Q: The target is the bacterial endoribonuclease YoeB: MRLVFEDQGWEDYTSWLKNDRKMLARINRLIEDVKRDPFTGIGKPEPLKYHLPGVWSRRIDDEHRLVYLVTDKEVVILAARYHY

The starting minibinder is: MDFVLLYFEGVAKKGDEEIPVTRIVNVPVKEPPTVGTVFKVPVEAVKGRYPDMDLTFRVKIIYGGKLLAEVDLSIDADAKDFVEVKVVPQ

This is the structural model for those sequences.
């Protein structure tokens, strides 16, 4: 499956570059596992059901989640940190 | 720790320019939100790369895979600090 970053997904991902290489390594590991199997694996994958069809989340850590859309051909990264 | 997902879908506007915008805010919660719960969301979290534009959103409030509410939200270009997202009766 192709990996795509939407605007927020890219903003979140690159925001870790300055100060947290360990967080990037965790996110990269999560993304690789999503590409292998978007529905099972590390980070407790959870669907957001038909209110957001095809959208899933996985835990990065206690504060942050990876939010992604699964299509037939793509995994689209929508968010990769909390913003609250 | 559990989370509410706030899914913002709408547009950014300035003059004749109109740009579709999607934002996602995860809110940690200690208990399920109810009608009347208010989330104070940092303006920066929802403006993204469009800090000087008016924003109009439809916001889905999702907890435990369940849609709690959908609300409309307008954010002026000069808004600062926080905006409130309130769980209202559907």
């Amino acid at each position: 499956m192709r990996l795509v970053f939407e605007d927020q997904g890219w903003e979140d991902y690159t925001s870790w570059l300055k100060n947290d290489r360990k967080m990037l390594a965790r996110i990269n590991r999560l993304i690789e596992d999503v590409k292998r199997d978007p529905f099972t694996g590390i980070g407790k994958p959870e669907p957001l059901k038909y209110h957001l069809p095809g959208v899933w989340s996985r835990r990065i850590d206690d504060e942050h989640r990876l939010v992604y859309l699964v299509t037939d051909k793509e995994v689209v990264i929508l968010a990769a940190r909390y913003h609250y | 720790m559990d989370f509410v997902l706030l899914y913002f879908e709408g547009v950014a506007k300035k003059g004749d320019e109109e740009i579709p915008v999607t934002r996602i805010v995860n809110v940690p919660v200690k208990e399920p939100p109810t009608v009347g719960t208010v989330f104070k969301v940092p303006v920066e979290a929802v403006k993204g790369r469009y800090p000087d534009m008016d924003l109009t959103f439809r916001v889905k409030i999702i907890y435990g895979g369940k849609l709690l509410a959908e609300v409309d939200l307008s954010i002026d270009a000069d808004a600062k600090d926080f905006v409130e997202v309130k769980v209202v009766p559907q």

A: Every structure and outcome here is predicted, not measured.

Q: Is the binder edit K66→H likely to strengthen binding?

A: No, it is probably neutral, so the starting design remains the baseline. Lysine and histidine at this strand 5 position both only graze target H51. Elsewhere, binder P28 loses contact with target Y84.

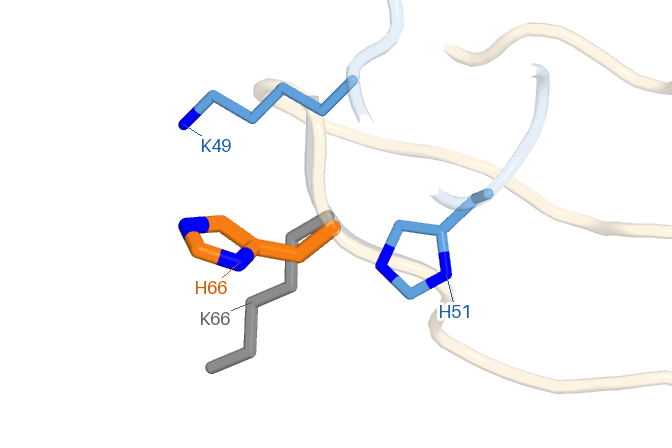
K66→H with target K49 and H51, showing the old side chain in gray, the new one in orange and target residues in blue. These views use one predicted model apiece and draw its polar contacts as dashes; the text counts only contacts that most of the models share.

Q: What does F3→Q + Y7→V + L67→D do to the strength of the complex?

A: It is predicted to weaken it. In the baseline, binder F3, Y7 and L67 rest against target R65, L52 and H51, respectively. Smaller or more polar replacements may give up that packing, but the variant cannot be placed reliably, and no single edit can be blamed.

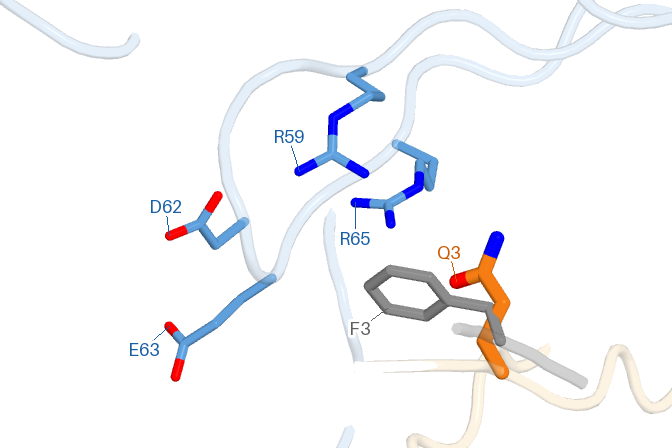
F3→Q with target R59, D62, E63 and R65.

Q: Is the T22→R variant going to bind the target worse?

A: No, it is predicted to bind better and becomes the baseline. Threonine on strand 2 only brushes target E6 and Q8, whereas the longer, positively charged arginine forms a salt bridge with E6, which probably explains the gain.

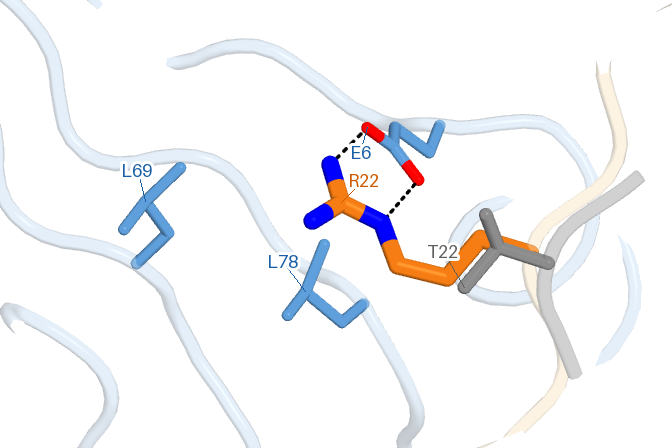
T22→R with target E6, L69 and L78.

Q: Would ordering R49→K give me a better binder than I have now?

A: No, an equivalent binder is expected, so the baseline stays. Either positive side chain in this loop forms a salt bridge with target D7, and arginine's extra packing there seems dispensable.

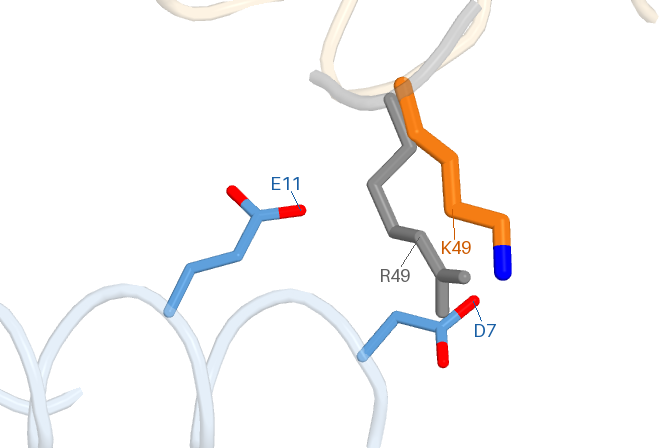
R49→K with target D7 and E11.

Q: Is N26→W likely to strengthen binding?

A: No, it is probably neutral. Asparagine on strand 2 skims target R65, V67, Y82 and Y84, while tryptophan lies against R65 and V67. The contacts do not explain why this added packing brings no gain.

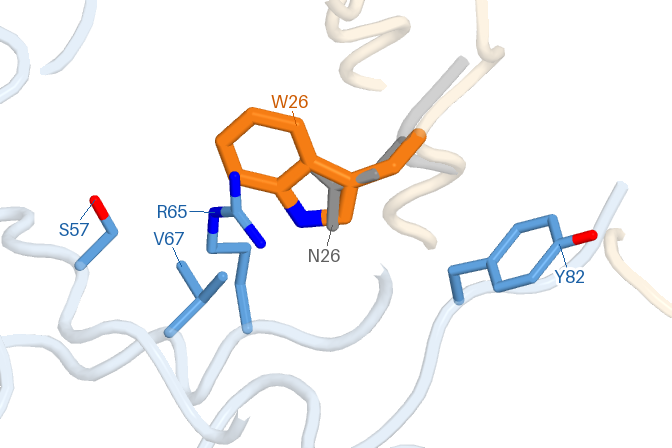
N26→W with target S57, R65, V67 and Y82.

Q: What does R23→K + F39→M + V41→L do to the strength of the complex?

A: It is predicted to weaken it greatly. In the baseline, binder R23 lies against target Q8 and forms a salt bridge with E11, while binder F39 and V41 on strand 3 meet target Y84. Although the edits preserve charge or hydrophobicity, no reliable bound arrangement emerges, and their effects cannot be separated.

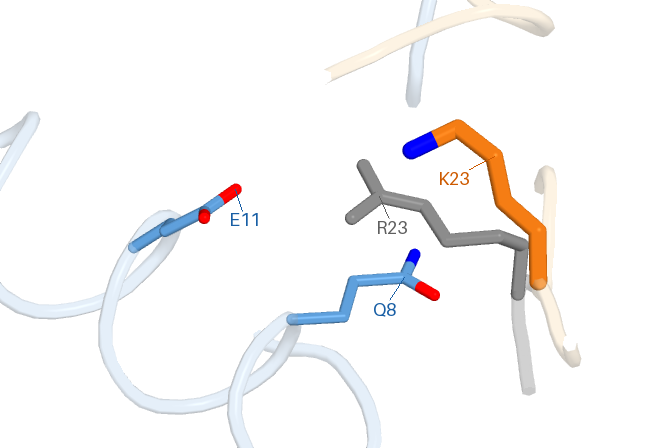
R23→K with target Q8 and E11.

Q: Is the K60→T variant going to bind worse?

A: No, predicted binding is about equal. Lysine on strand 4 hydrogen-bonds to the backbone of target H51. Threonine instead touches target L52, and binder F3 gains contact with target D62, so the changes may cancel out.

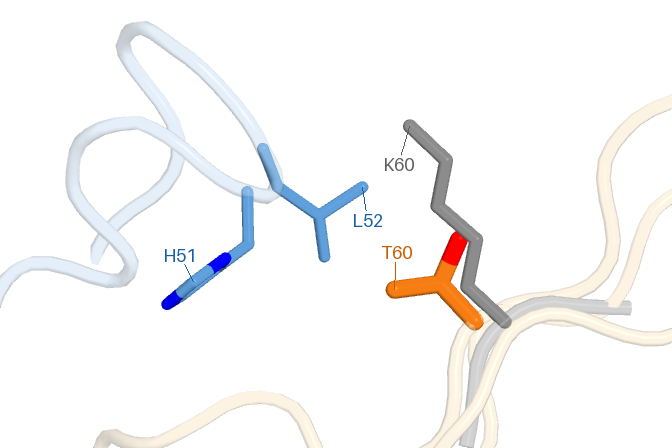
K60→T with target H51 and L52.

Q: Would ordering M1→R + N26→L + R49→K give me a better binder?

A: Yes, a better binder is predicted, and all three edits enter the baseline. Binder M1 has no stable contact, whereas R1 hydrogen-bonds through its backbone to target R65. Binder L26 settles against that same arginine, which asparagine only skims, and binder K49 keeps the salt bridge to target D7. Since R49→K alone is neutral, the gain probably involves the other edits, though neither is isolated.

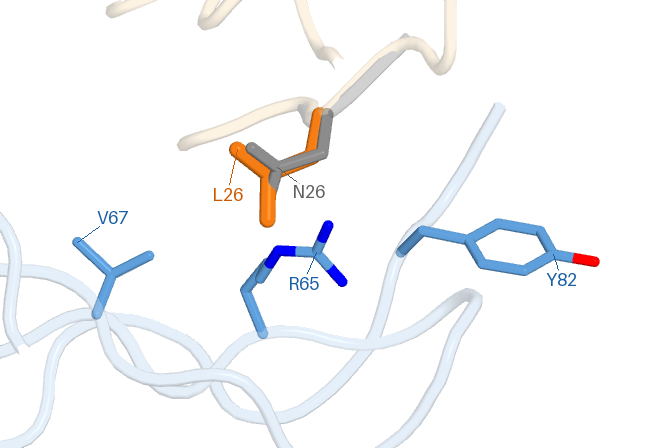
N26→L with target R65, V67 and Y82.

Q: Is L26→E likely to strengthen binding?

A: No, it probably weakens it. Both side chains lie against target R65, but glutamate forms no salt bridge with it. The loss may reflect the cost of partly burying a charge near hydrophobic target V67.

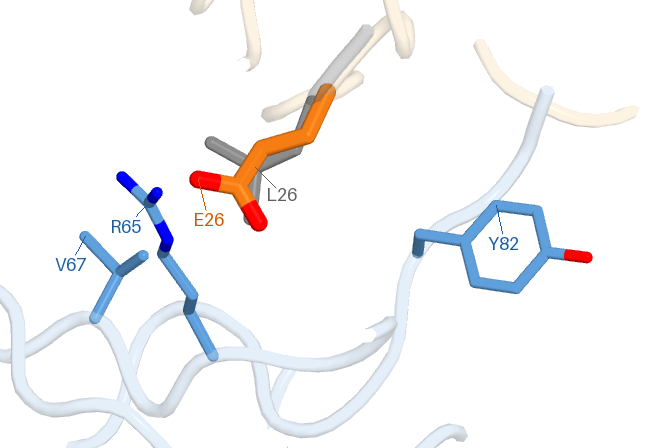
L26→E with target R65, V67 and Y82.

Q: What does R23→F do to the strength of the complex?

A: It weakens it sharply in the predictions, leaving no dependable placement on the target. Phenylalanine cannot replace arginine's salt bridge to target E11, which is a plausible cause.

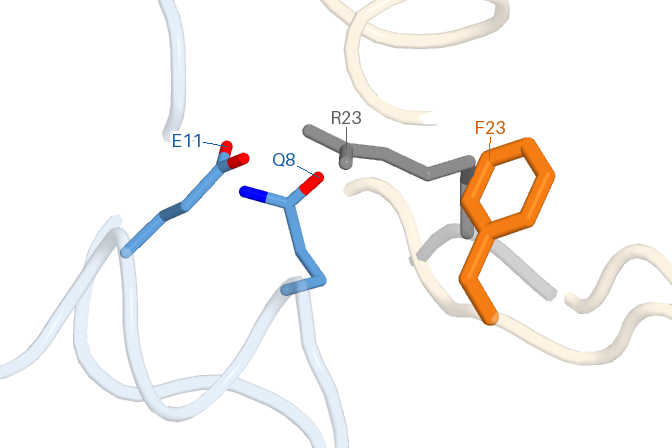
R23→F with target Q8 and E11.

Q: Is the R23→L variant going to bind worse?

A: Yes, it is expected to bind far worse. Leucine loses the salt bridge to target E11 and hardly reaches Q8, while binder V25 loses contact with target Y84. This strand 2 site seems to need arginine's charge and reach.

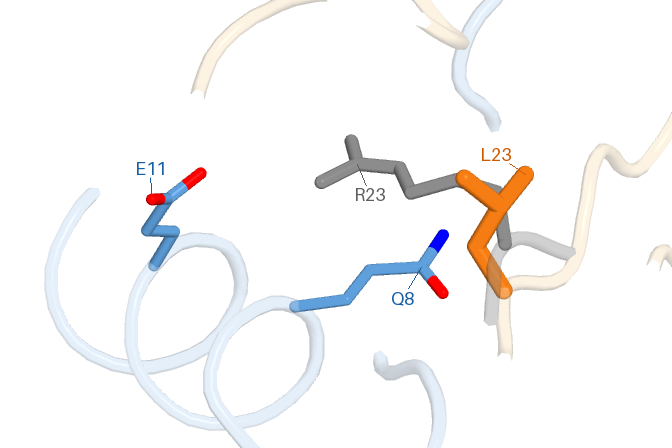
R23→L with target Q8 and E11.

Q: Would ordering K60→E give me a better binder?

A: Yes, a far better one is predicted, and it becomes the baseline. Glutamate hydrogen-bonds to target H51, replacing lysine's bond to that residue's backbone. Binder Y7 and I62 shift from target L52 to target K49, binder L26 gains target L48, and binder L67 loses its backbone hydrogen bond to H51. Since threonine here is neutral, the gain probably comes from what glutamate adds, a hydrogen-bond acceptor with negative charge near target K49, rather than simply from removing lysine.

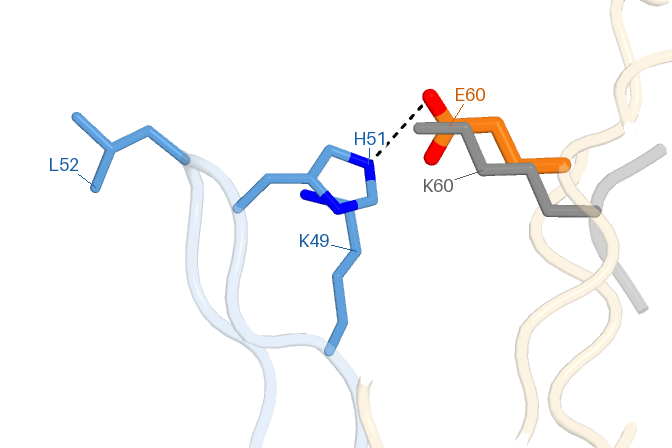
K60→E with target K49, H51 and L52.

Q: Is R22→F likely to strengthen binding?

A: No, it probably weakens it. The uncharged ring gives up the salt bridge and only grazes target E6 and Q8. Binder E60 also loses its hydrogen bond to target H51, and binder K66 its contact with target Y50, which may add to the cost.

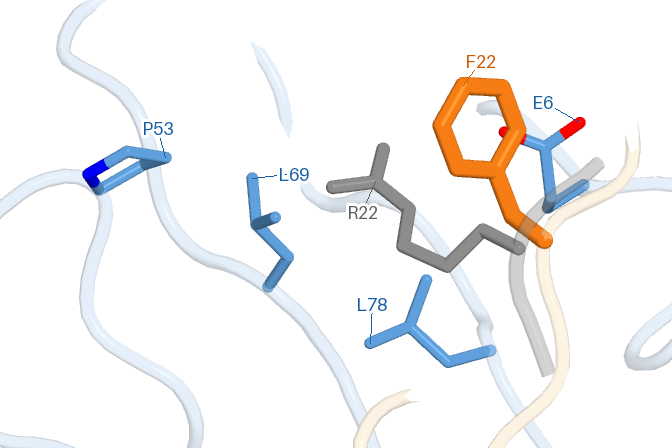
R22→F with target E6, P53, L69 and L78.

Q: What does R22→D do to the strength of the complex?

A: It is predicted to weaken it greatly. Aspartate scarcely meets target Q8 and replaces the salt bridge to target E6 with likely repulsion. Binder Y7, I24 and L26 lose packing against target K49, V67 and L48, respectively, although binder P42 gains target H83.

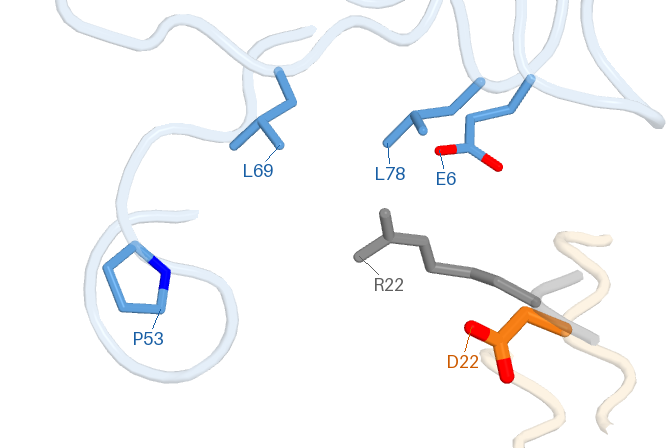
R22→D with target E6, P53, L69 and L78.

Q: Is the R22→Y + V27→M + L67→H variant going to bind worse?

A: Yes, predicted binding is far worse. Tyrosine lies against target E6, Q8 and L78 and hydrogen-bonds to the target backbone, but the salt bridge is gone. Binder M27 keeps valine's contact with target Y84, while binder H67 loses leucine's contact with target H51. Binder V25 and K40 also let go of Y84, though binder E60 gains a salt bridge to target K49. The new contacts apparently cannot offset the losses, and no edit can be singled out.

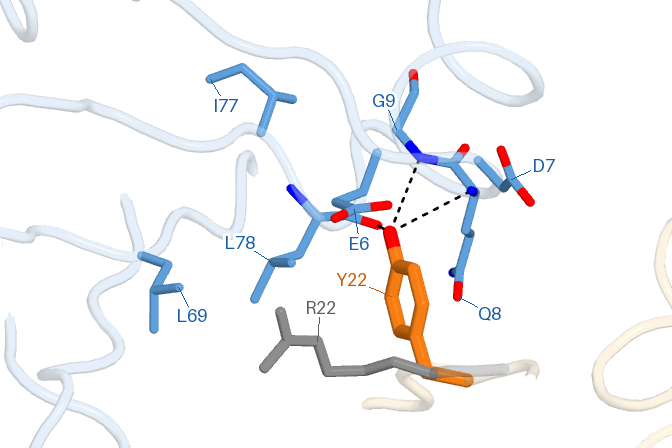
R22→Y with target E6, Q8, G9 and L78.

Q: Would ordering G65→Y give me a better binder?

A: No, a worse one is expected. Tyrosine keeps this loop's backbone hydrogen bond with target Y50 and adds packing along target P47 to Y50, while binder K66 loses contact with Y50. The contacts alone do not explain the drop, but the loop may need a backbone shape that glycine adopts more easily.

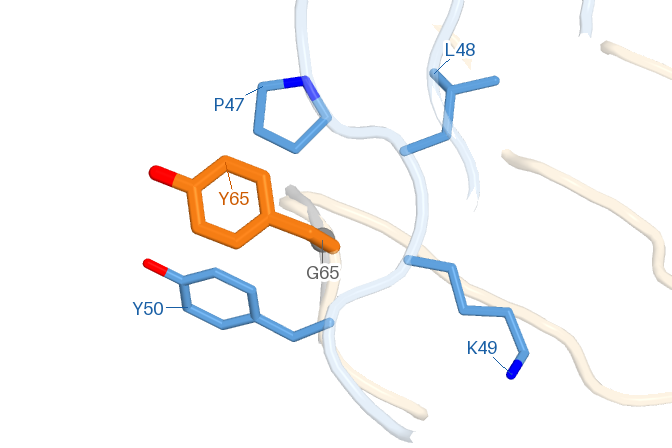
G65→Y with target P47, L48, K49 and Y50.

Q: Is L5→F likely to strengthen binding?

A: No, it is predicted to weaken it severely. Both residues on strand 1 contact target L48, but binder I24, L26 and I62 lose packing against target A79, L48 and H51, respectively. The larger ring may push the interface out of register, despite a new salt bridge between binder E60 and target K49.

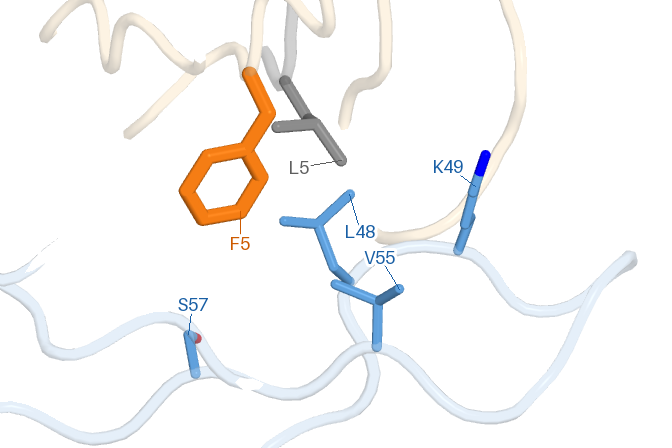
L5→F with target L48, K49, V55 and S57.

Q: Which design is best overall?

A: The baseline carrying M1→R + T22→R + N26→L + R49→K + K60→E is predicted to bind far better than the start, with a confidently modelled interface. Its sequence is: RDFVLLYFEGVAKKGDEEIPVRRIVLVPVKEPPTVGTVFKVPVEAVKGKYPDMDLTFRVEIIYGGKLLAEVDLSIDADAKDFVEVKVVPQ

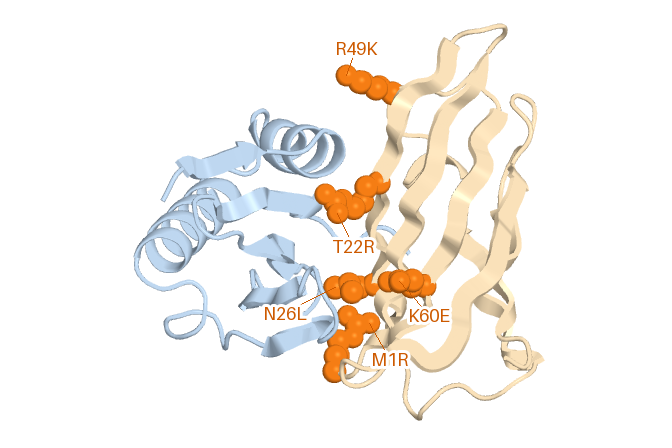
The final complex, with the target in pale blue, the binder in pale orange and side chains that differ from the start as orange spheres.

Q: What does this target want from a binder?

A: The predictions favor positive side chains facing target E6, E11 and D7: arginine at binder positions 22 and 23, and lysine or arginine at 49. Facing target H51, they favor glutamate at binder position 60.

Hydrophobic residues supply much of the remaining interface. Binder I24 sits against target V67, L78 and A79, binder L5 and L26 meet target L48, binder V25, V27 and P42 meet target Y84, and binder I62 and L67 meet target H51.

The predictions argue against removing either arginine's charge, placing glutamate at 26, or putting aromatic rings in place of binder L5 or G65. Extra contact alone does not ensure stronger predicted binding.